# A minibinder against 5-hydroxyisourate hydrolase

An aspartate offers a negative charge beside a largely uncharged patch of proline, valine, leucine and alanine on 5-hydroxyisourate hydrolase from Ochrophyta. An 88-residue minibinder meets this site with two helices. All structures and outcomes here are computed, and none is measured in a laboratory.

Target, possibly one domain of the protein: MDGHQQRLHLLARSQSQSCSRAATRPTMSRSPITSHVLDTARGRPAEGVPMVLHALNGASWTVLGSTLTDSDGRAPGLLPANAVIRPGVYKITFDTAAYFGAIGVQAFYPEVTIVFEIDDASQHYHVPLLLNPYGYSTYRGS

Starting binder: QRARFSLSPAEEREARRRAVRLFRRLYRRLRREGGSREALNALIRMWMVLRSRGISPEVRERVLRVYRRRLDEGGEPDAFEEVLREVQ

This is the structural model for those sequences.
């Protein structure tokens, strides 16, 4: 029995399971909380921004995850795709000074913290940061 | 004279650049080498704590060199508090 015949057998089972999973895969692949950092002064993604996501638990903040933004300015693994979130208050802290320091640009804010509240835990929440050396803005994206 | 005038503004900018670039290299290295989620989180938290406490870029770079040495020795870097004590 060669491995080729076993691989064909496994593919047939995979196709059967794929039919049931294909209906759910595109809607279940995204992390519940995501972010994106864009350098608006340079018109490009901000790569290399350290960031931490916290949830408020009682009177204290619990770290849910952290990451460094990638070449597209996205926050991979900030919160895993299978993470379960609850209604409550969250914050993301961005170490924007690390970004500007690496590219040799003087900037005003050493960090940016965005506090937000989640009411409906079944939704996806996109919290992007539009960043320049002396200003920033955020909005709830999709 | 006060110690605050030991570096020019240009020297301070270069020191910040060196420290941040070393930090980013170590994070990417740890990730590439299969570092755990806990270890990656600890590295970022160490960096951000040093920043929030106003630790100078030169001291931050020294902290990162200690961290690199421990990685080179095959350990996961969990000596965050010990490294902080060295720089205080």
């Amino acid at each position: 029995m060669d491995g080729h015949q076993q691989r064909l057998h496994l593919l047939a089972r995979s196709q059967s399971q794929s039919c049931s999973r294909a209906a759910t895969r595109p809607t279940m692949s995204r992390s519940p909380i995501t972010s994106h950092v864009l350098d608006t002064a340079r018109g490009r993604p901000a790569e290399g921004v350290p960031m931490v996501l916290h949830a408020l638990n009682g009177a204290s903040w619990t770290v849910l995850g952290s990451t460094l933004t990638d070449s597209d300015g996205r926050a991979p693994g900030l919160l895993p795709a299978n993470a379960v979130i609850r209604p409550g208050v969250y914050k993301i802290t961005f170490d924007t000074a690390a970004y500007f320091g690496a590219i040799g640009v003087q900037a005003f804010y050493p960090e940016v913290t965005i506090v937000f509240e989640i009411d409906d835990a079944s939704q996806h929440y996109h919290v992007p940061l539009l960043l320049n050396p002396y200003g920033y803005s955020t909005y709830r994206g999709s | 004279q006060r110690a605050r005038f030991s570096l020019s503004p240009a020297e301070e900018r270069e020191a910040r650049r060196r420290a941040v670039r070393l930090f980013r290299r170590l994070y990417r290295r740890l990730r590439r080498e299969g570092g755990s989620r806990e270890a990656l989180n600890a590295l970022i938290r160490m960096w951000m704590v040093l920043r929030s406490r106003g630790i100078s870029p030169e001291v931050r770079e020294r902290v990162l060199r200690v961290y690199r040495r421990r990685l080179d020795e095959g350990g996961e870097p969990d000596a965050f508090e010990e490294v902080l004590r060295e720089v205080q």

Each step alters the current lead, the best design so far, and is compared with it. Substituted residues always belong to the binder, and the residues they contact belong to the target.

## Step 1

Problem: In helix 2, R37 hydrogen-bonds to the backbone of target L64, G77 and L78, while M48 rests on P50, V52, T93 and D95. Is the R37V, M48R variant predicted to lose affinity?

Solution: Yes, heavily, and no reliable pose emerges. Valine cannot make side-chain hydrogen bonds, and arginine brings charge to a partly nonpolar patch. Either could be responsible.

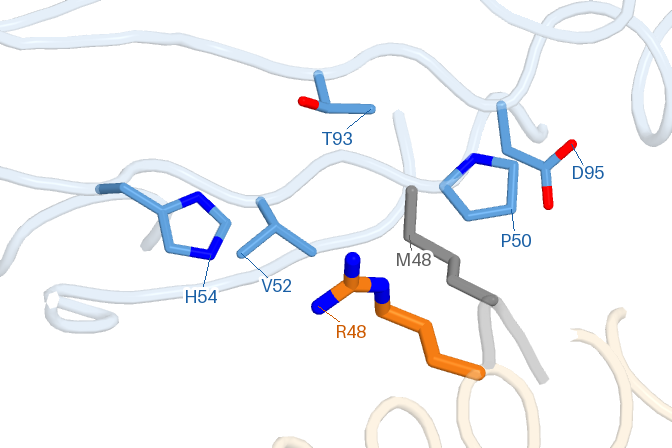
M48R near target P50, V52, T93 and D95, with the old side chain gray, the new one orange and the target blue. Only one of the repeated predictions is pictured each time, with dashes for its possible hydrogen bonds; the discussion ignores those that don't recur across predictions.

## Step 2

Problem: R24, in helix 1, lies against target A102. What is the expected binding outcome of R24K?

Solution: Probably diminished binding. Lysine contacts L68 instead, where its charged tip may be a poor match for a hydrophobic neighbor.

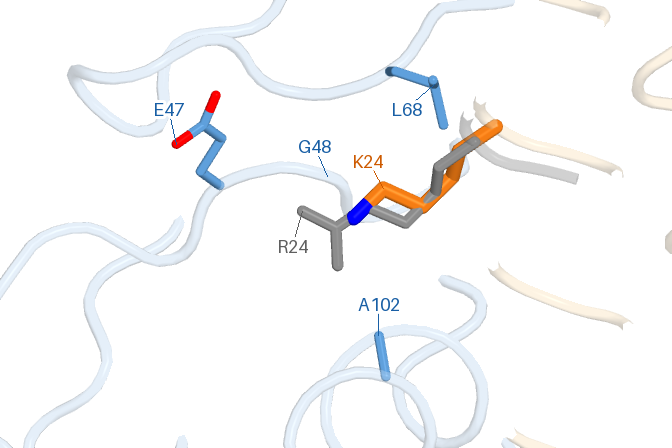
R24K with target E47, G48, L68 and A102.

## Step 3

Problem: In helix 2, I44 touches target S66 and T67, while R51 forms a salt bridge with D95 and hydrogen-bonds to the P110 backbone. How does I44V with R51K change predicted affinity?

Solution: It probably raises it, and this variant becomes the current lead. K51 keeps both bonds, and V44 adds P50 and L68, although binder R37 loses its backbone hydrogen bonds. The smaller valine may let the helix settle closer, but neither substitution is tested alone.

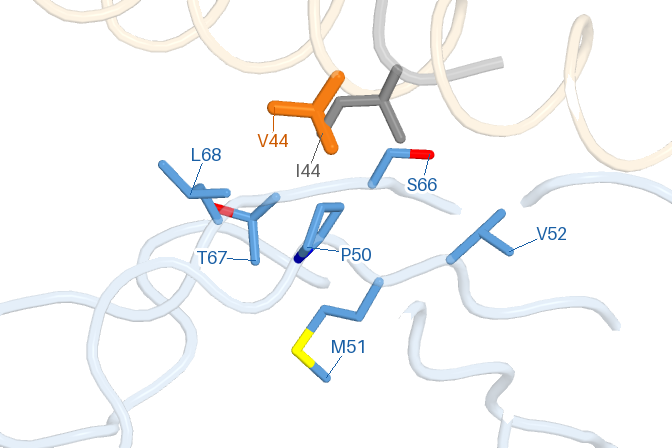
I44V with target P50, S66, T67 and L68.

## Step 4

Problem: V20, in helix 1, touches target A98. N41, in helix 2, hydrogen-bonds to S66, T67 and G77, and K51 pairs with D95. Say what V20F, N41H and K51N do to the modelled interaction.

Solution: They loosen it. F20 reaches P50 and A102 as well, but H41 drops the T67 bond and N51 keeps only a hydrogen bond to D95. The lost polar contacts plausibly outweigh the added packing.

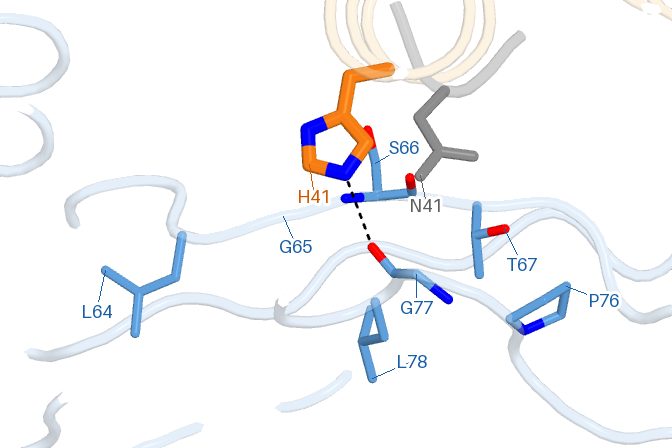
N41H with target G65, S66, T67 and G77.

## Step 5

Problem: In helix 1, F23 and Y27 both lean on target L68, and F23 also on P50. R37 lies against P76 and G77. Suppose F23Y, Y27H and R37Y were introduced. What would happen to binding?

Solution: It would probably weaken sharply, and the model cannot place the binder with confidence. More polar rings may suit L68 poorly, though Y37 could equally be the cause.

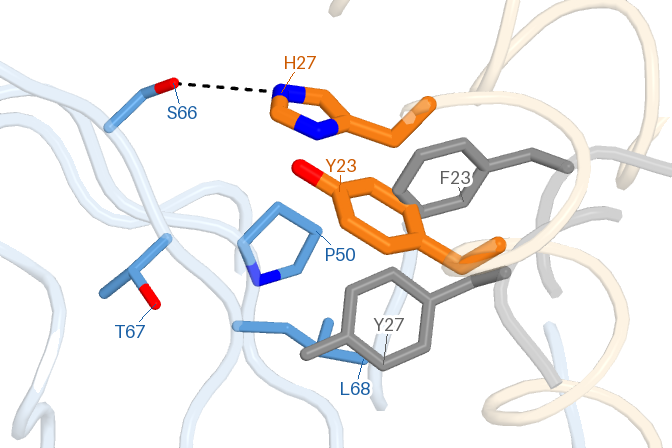
F23Y and Y27H with target P50, S66, T67 and L68.

## Step 6

Problem: Along helix 2, N41 bonds to target S66, T67 and G77, V44 covers P50 and S66 to L68, and R45 touches V63. Is the N41K, V44N, R45V variant predicted to lose affinity?

Solution: Yes, a great deal, leaving no dependable pose. Replacing a hydrogen-bonding amide while making a nonpolar contact polar likely disrupts the middle of the interface.

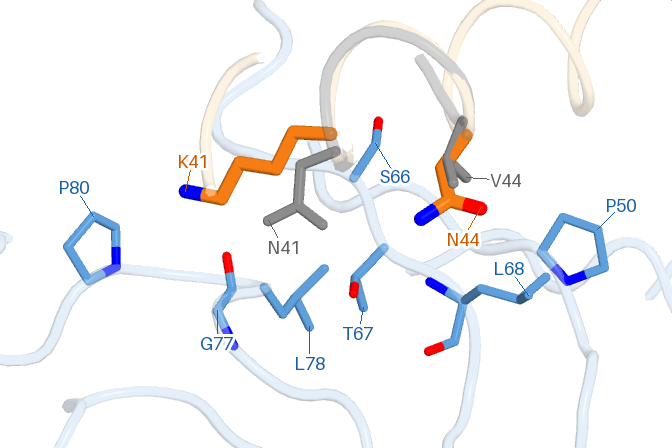
V44N and N41K, laid onto the earlier pose, with target P50, S66, T67, L68 and G77.

## Step 7

Problem: R45 rests against target V63. What is the expected binding outcome of R45T alone?

Solution: Probably unchanged binding, so the current lead stays. Threonine trades the V63 contact for a hydrogen bond to S66, suggesting that this position does not need a charge.

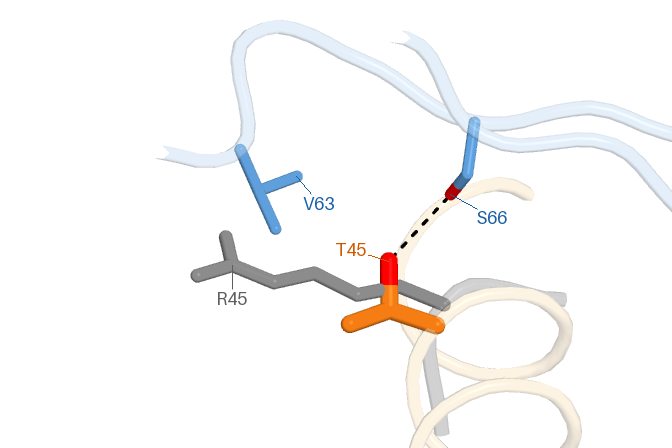
R45T with target V63 and S66.

## Step 8

Problem: R24 now touches target A102 and hydrogen-bonds to the G48 backbone. How does R24L change predicted affinity?

Solution: It probably raises it, making this the current lead. Leucine gives up both contacts and settles on L68. Lysine reaches the same residue in step 2, so the advantage seems to lie in meeting L68 with an uncharged, hydrophobic side chain.

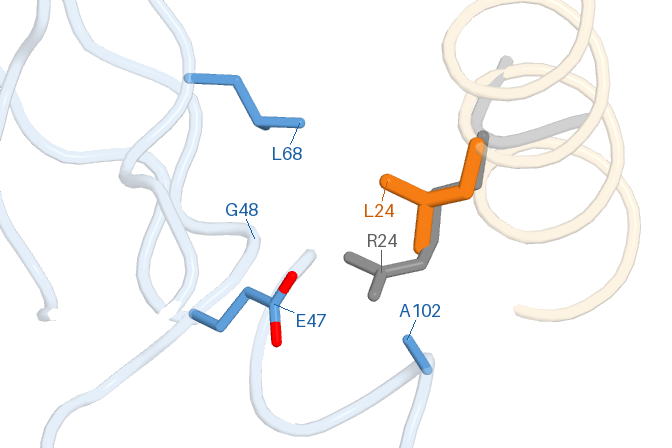
R24L with target E47, G48, L68 and A102.

## Step 9

Problem: R45 touches target V63 and S66, M48 spans P50 to V52, T93 and D95, and K51 bonds to D95 and P110. Say what R45L, M48R and K51R do to the modelled interaction.

Solution: They loosen it, and the binder shifts. L45 meets V52 and V63, and R51 keeps D95 but loses P110. R48 gains a salt bridge with E111 yet leaves P50 to V52, which may cost more than the new ion pair repays.

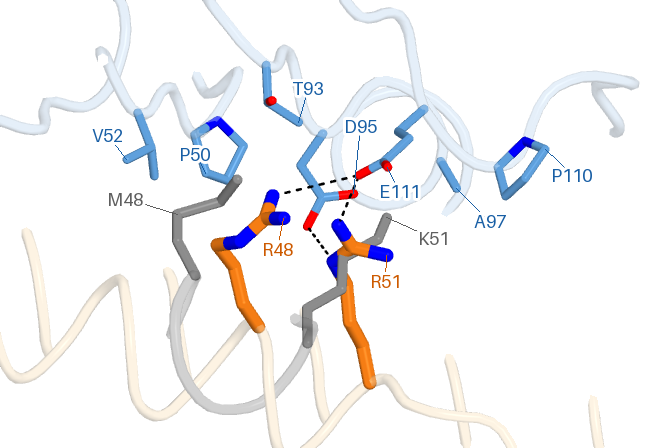
M48R and K51R with target P50, V52, D95, P110 and E111.

## Step 10

Problem: V20 sits against A98 and A102 on a target helix. Suppose V20K were introduced. What would happen to binding?

Solution: It would probably weaken severely, with no trustworthy pose. Two alanine methyl groups offer no partner for a charge, which likely explains why this single substitution is so costly.

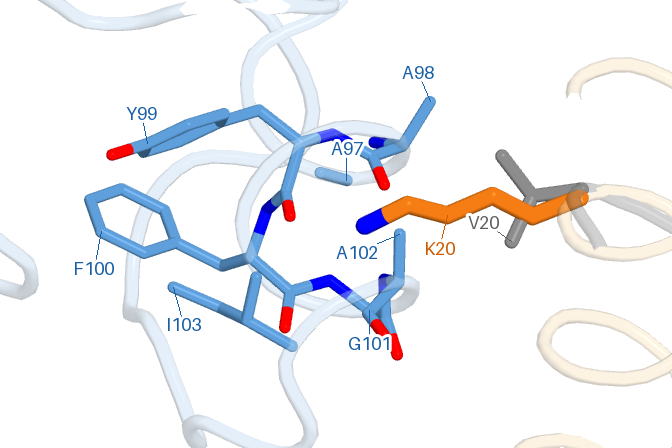
V20K, laid onto the earlier pose, with target A98, G101 and A102.

## Step 11

Problem: L24 and V44 both contact target L68, and V44 also meets P50, S66 and T67. Is the L24F, V44F variant predicted to lose affinity?

Solution: Yes, by a wide margin, and its placement is uncertain. Both positions stay hydrophobic, so the likely trouble is bulk from one or both rings.

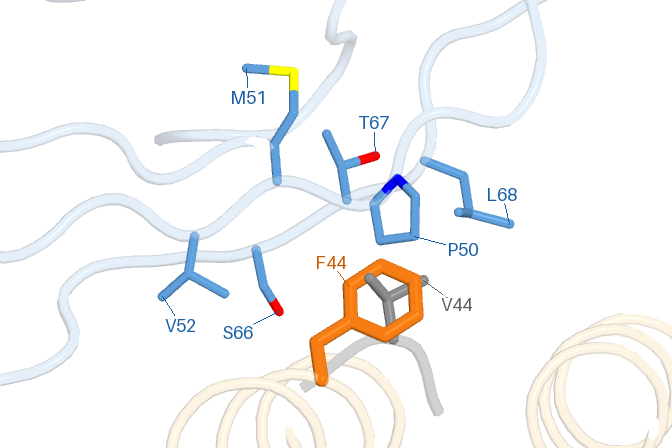
V44F with target P50, S66, T67 and L68.

## Step 12

Problem: V20 touches target A98 and A102, L24 touches L68, and K51 pairs with D95. What is the expected binding outcome of V20T, L24G and K51E?

Solution: Probably much diminished binding, without a convincing pose. Glutamate would repel D95, glycine removes the side chain facing L68, and threonine brings a hydroxyl to the alanines. Their shares cannot be separated.

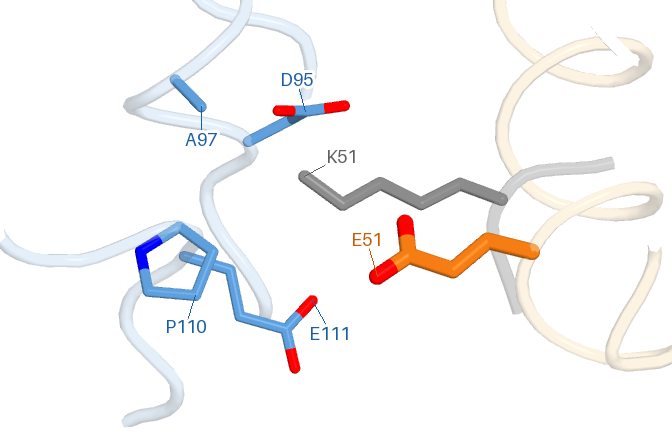
K51E with target D95, A97, P110 and E111.

## Step 13

Problem: R31 in helix 1 and A39 in helix 2 make no lasting target contact, while R45 touches V63 and S66. How do R31K, A39Y and R45H change predicted affinity?

Solution: They probably leave it unchanged, and the current lead stays. The pose moves, but H45 keeps V63, while K31 and Y39 remain off the interface, perhaps why little changes.

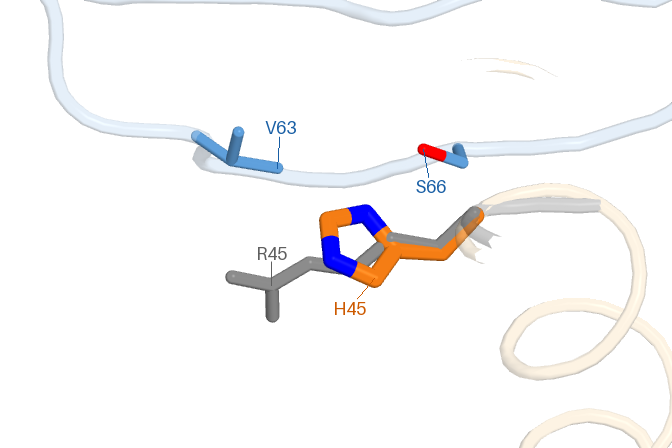
R45H with target V63 and S66, the old binder laid onto the new pose.

## Step 14

Problem: R21, in helix 1, only grazes target A102. M46 in helix 2 and R60 in helix 3 have no steady partner on the target. Say what R21Q, M46F and R60K do to the modelled interaction.

Solution: They tighten it, giving a new current lead. Q21 hydrogen-bonds to the A102 backbone, a natural role for an amide. That may explain the gain, although F46 and K60, still without target contacts, could help indirectly.

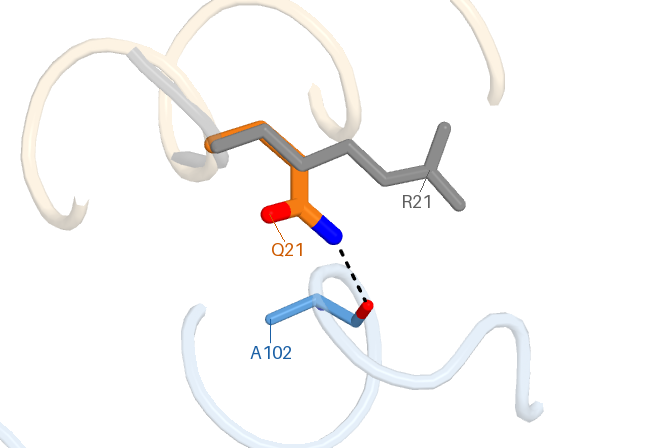
R21Q with target A102, the old binder laid onto the new pose.

## Step 15

Problem: S6 lies in a binder loop without lasting target contact, and R37 rests on target P76 and G77. Suppose S6G and R37Q were introduced. What would happen to binding?

Solution: Probably little change at all, so neither is kept. G6 stays off the interface and Q37 still touches P76, suggesting that the charge here is dispensable.

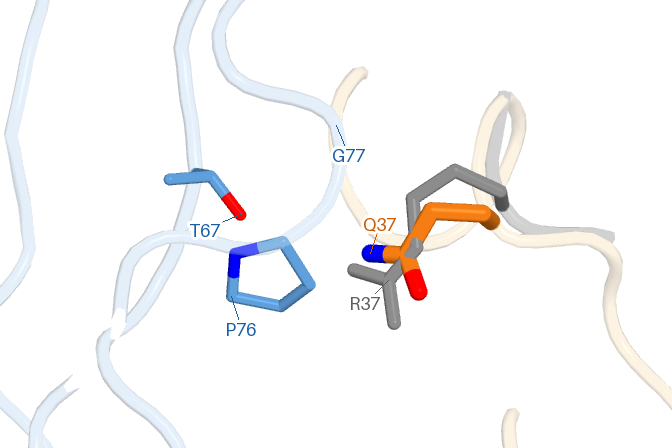
R37Q with target T67, P76 and G77.

## Step 16

Problem: V20 contacts target A98 and A102, and R45 contacts V63 and S66. Is the V20A, R45H variant predicted to lose affinity?

Solution: No, predicted affinity is preserved, and the current lead stands. Both new residues keep those partners, and H45 adds a hydrogen bond to S66. Binder R17 and Q21 gain packing on G101 and A102, perhaps offsetting the smaller alanine.

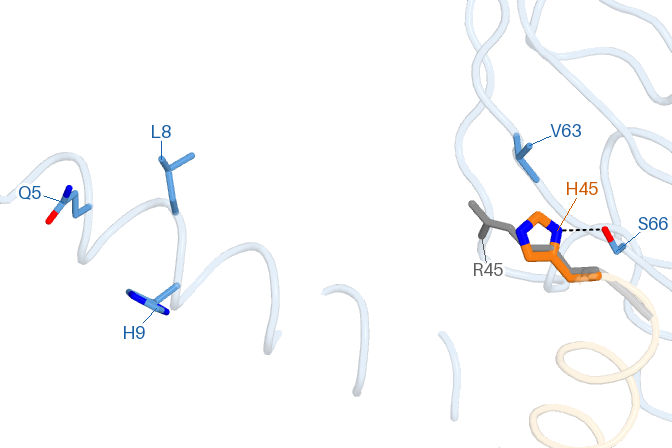
R45H with target V63 and S66, alongside Q5, L8 and H9.

## Step 17

Problem: V20 meets target A98 and A102, R37 meets P76 and G77, and E73 in helix 3 has no steady target contact. What is the expected binding outcome of V20A, R37Q and E73A?

Solution: Probably diminished binding. A20 keeps its partners, but Q37 only brushes the target. V20A and R37Q each appear in a neutral step, so small losses may add up, or E73A may act indirectly. The contacts do not settle it.

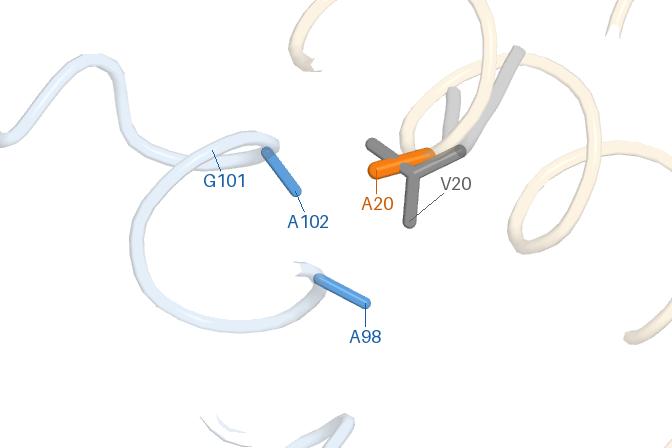
V20A with target A98, G101 and A102.

## What this target wants

The best design is that of step 14, carrying R21Q, R24L, I44V, M46F, R51K and R60K. Its interface is modelled with confidence, and it is predicted to bind far better than the starting binder.

Final binder: QRARFSLSPAEEREARRRAVQLFLRLYRRLRREGGSREALNALVRFWMVLKSRGISPEVKERVLRVYRRRLDEGGEPDAFEEVLREVQ

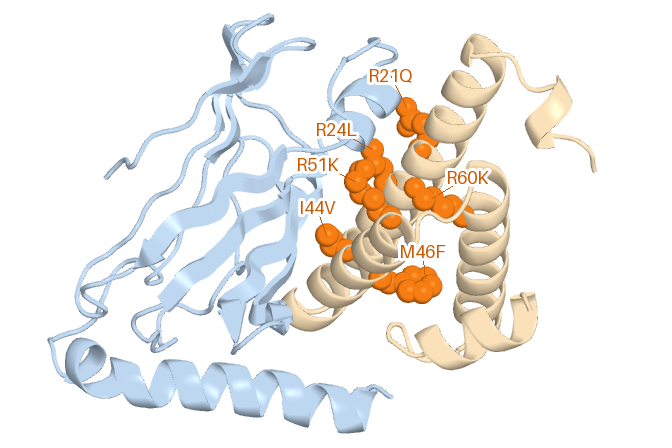
The final complex, with the target pale blue, the binder pale orange and side chains that differ from the start as orange spheres.

The predictions favor a hydrophobic center of modest side chains: binder V20 against target A98 and A102, L24 beside F23 and Y27 on L68, V44 over P50 and S66 to L68, and M48 across P50 to V52. Around it they favor a positive residue at binder position 51 for target D95, which binder W47 also hydrogen-bonds, and amides at 41 and 21 for the target backbone. Position 45 is permissive, accepting threonine or histidine.

The clearest thing to avoid is lysine at binder position 20, followed by lysine at 24. On weaker evidence from combined substitutions, the predictions also disfavor arginine at 48, a bulky or polar residue at 44, and a neutral or negative one at 51.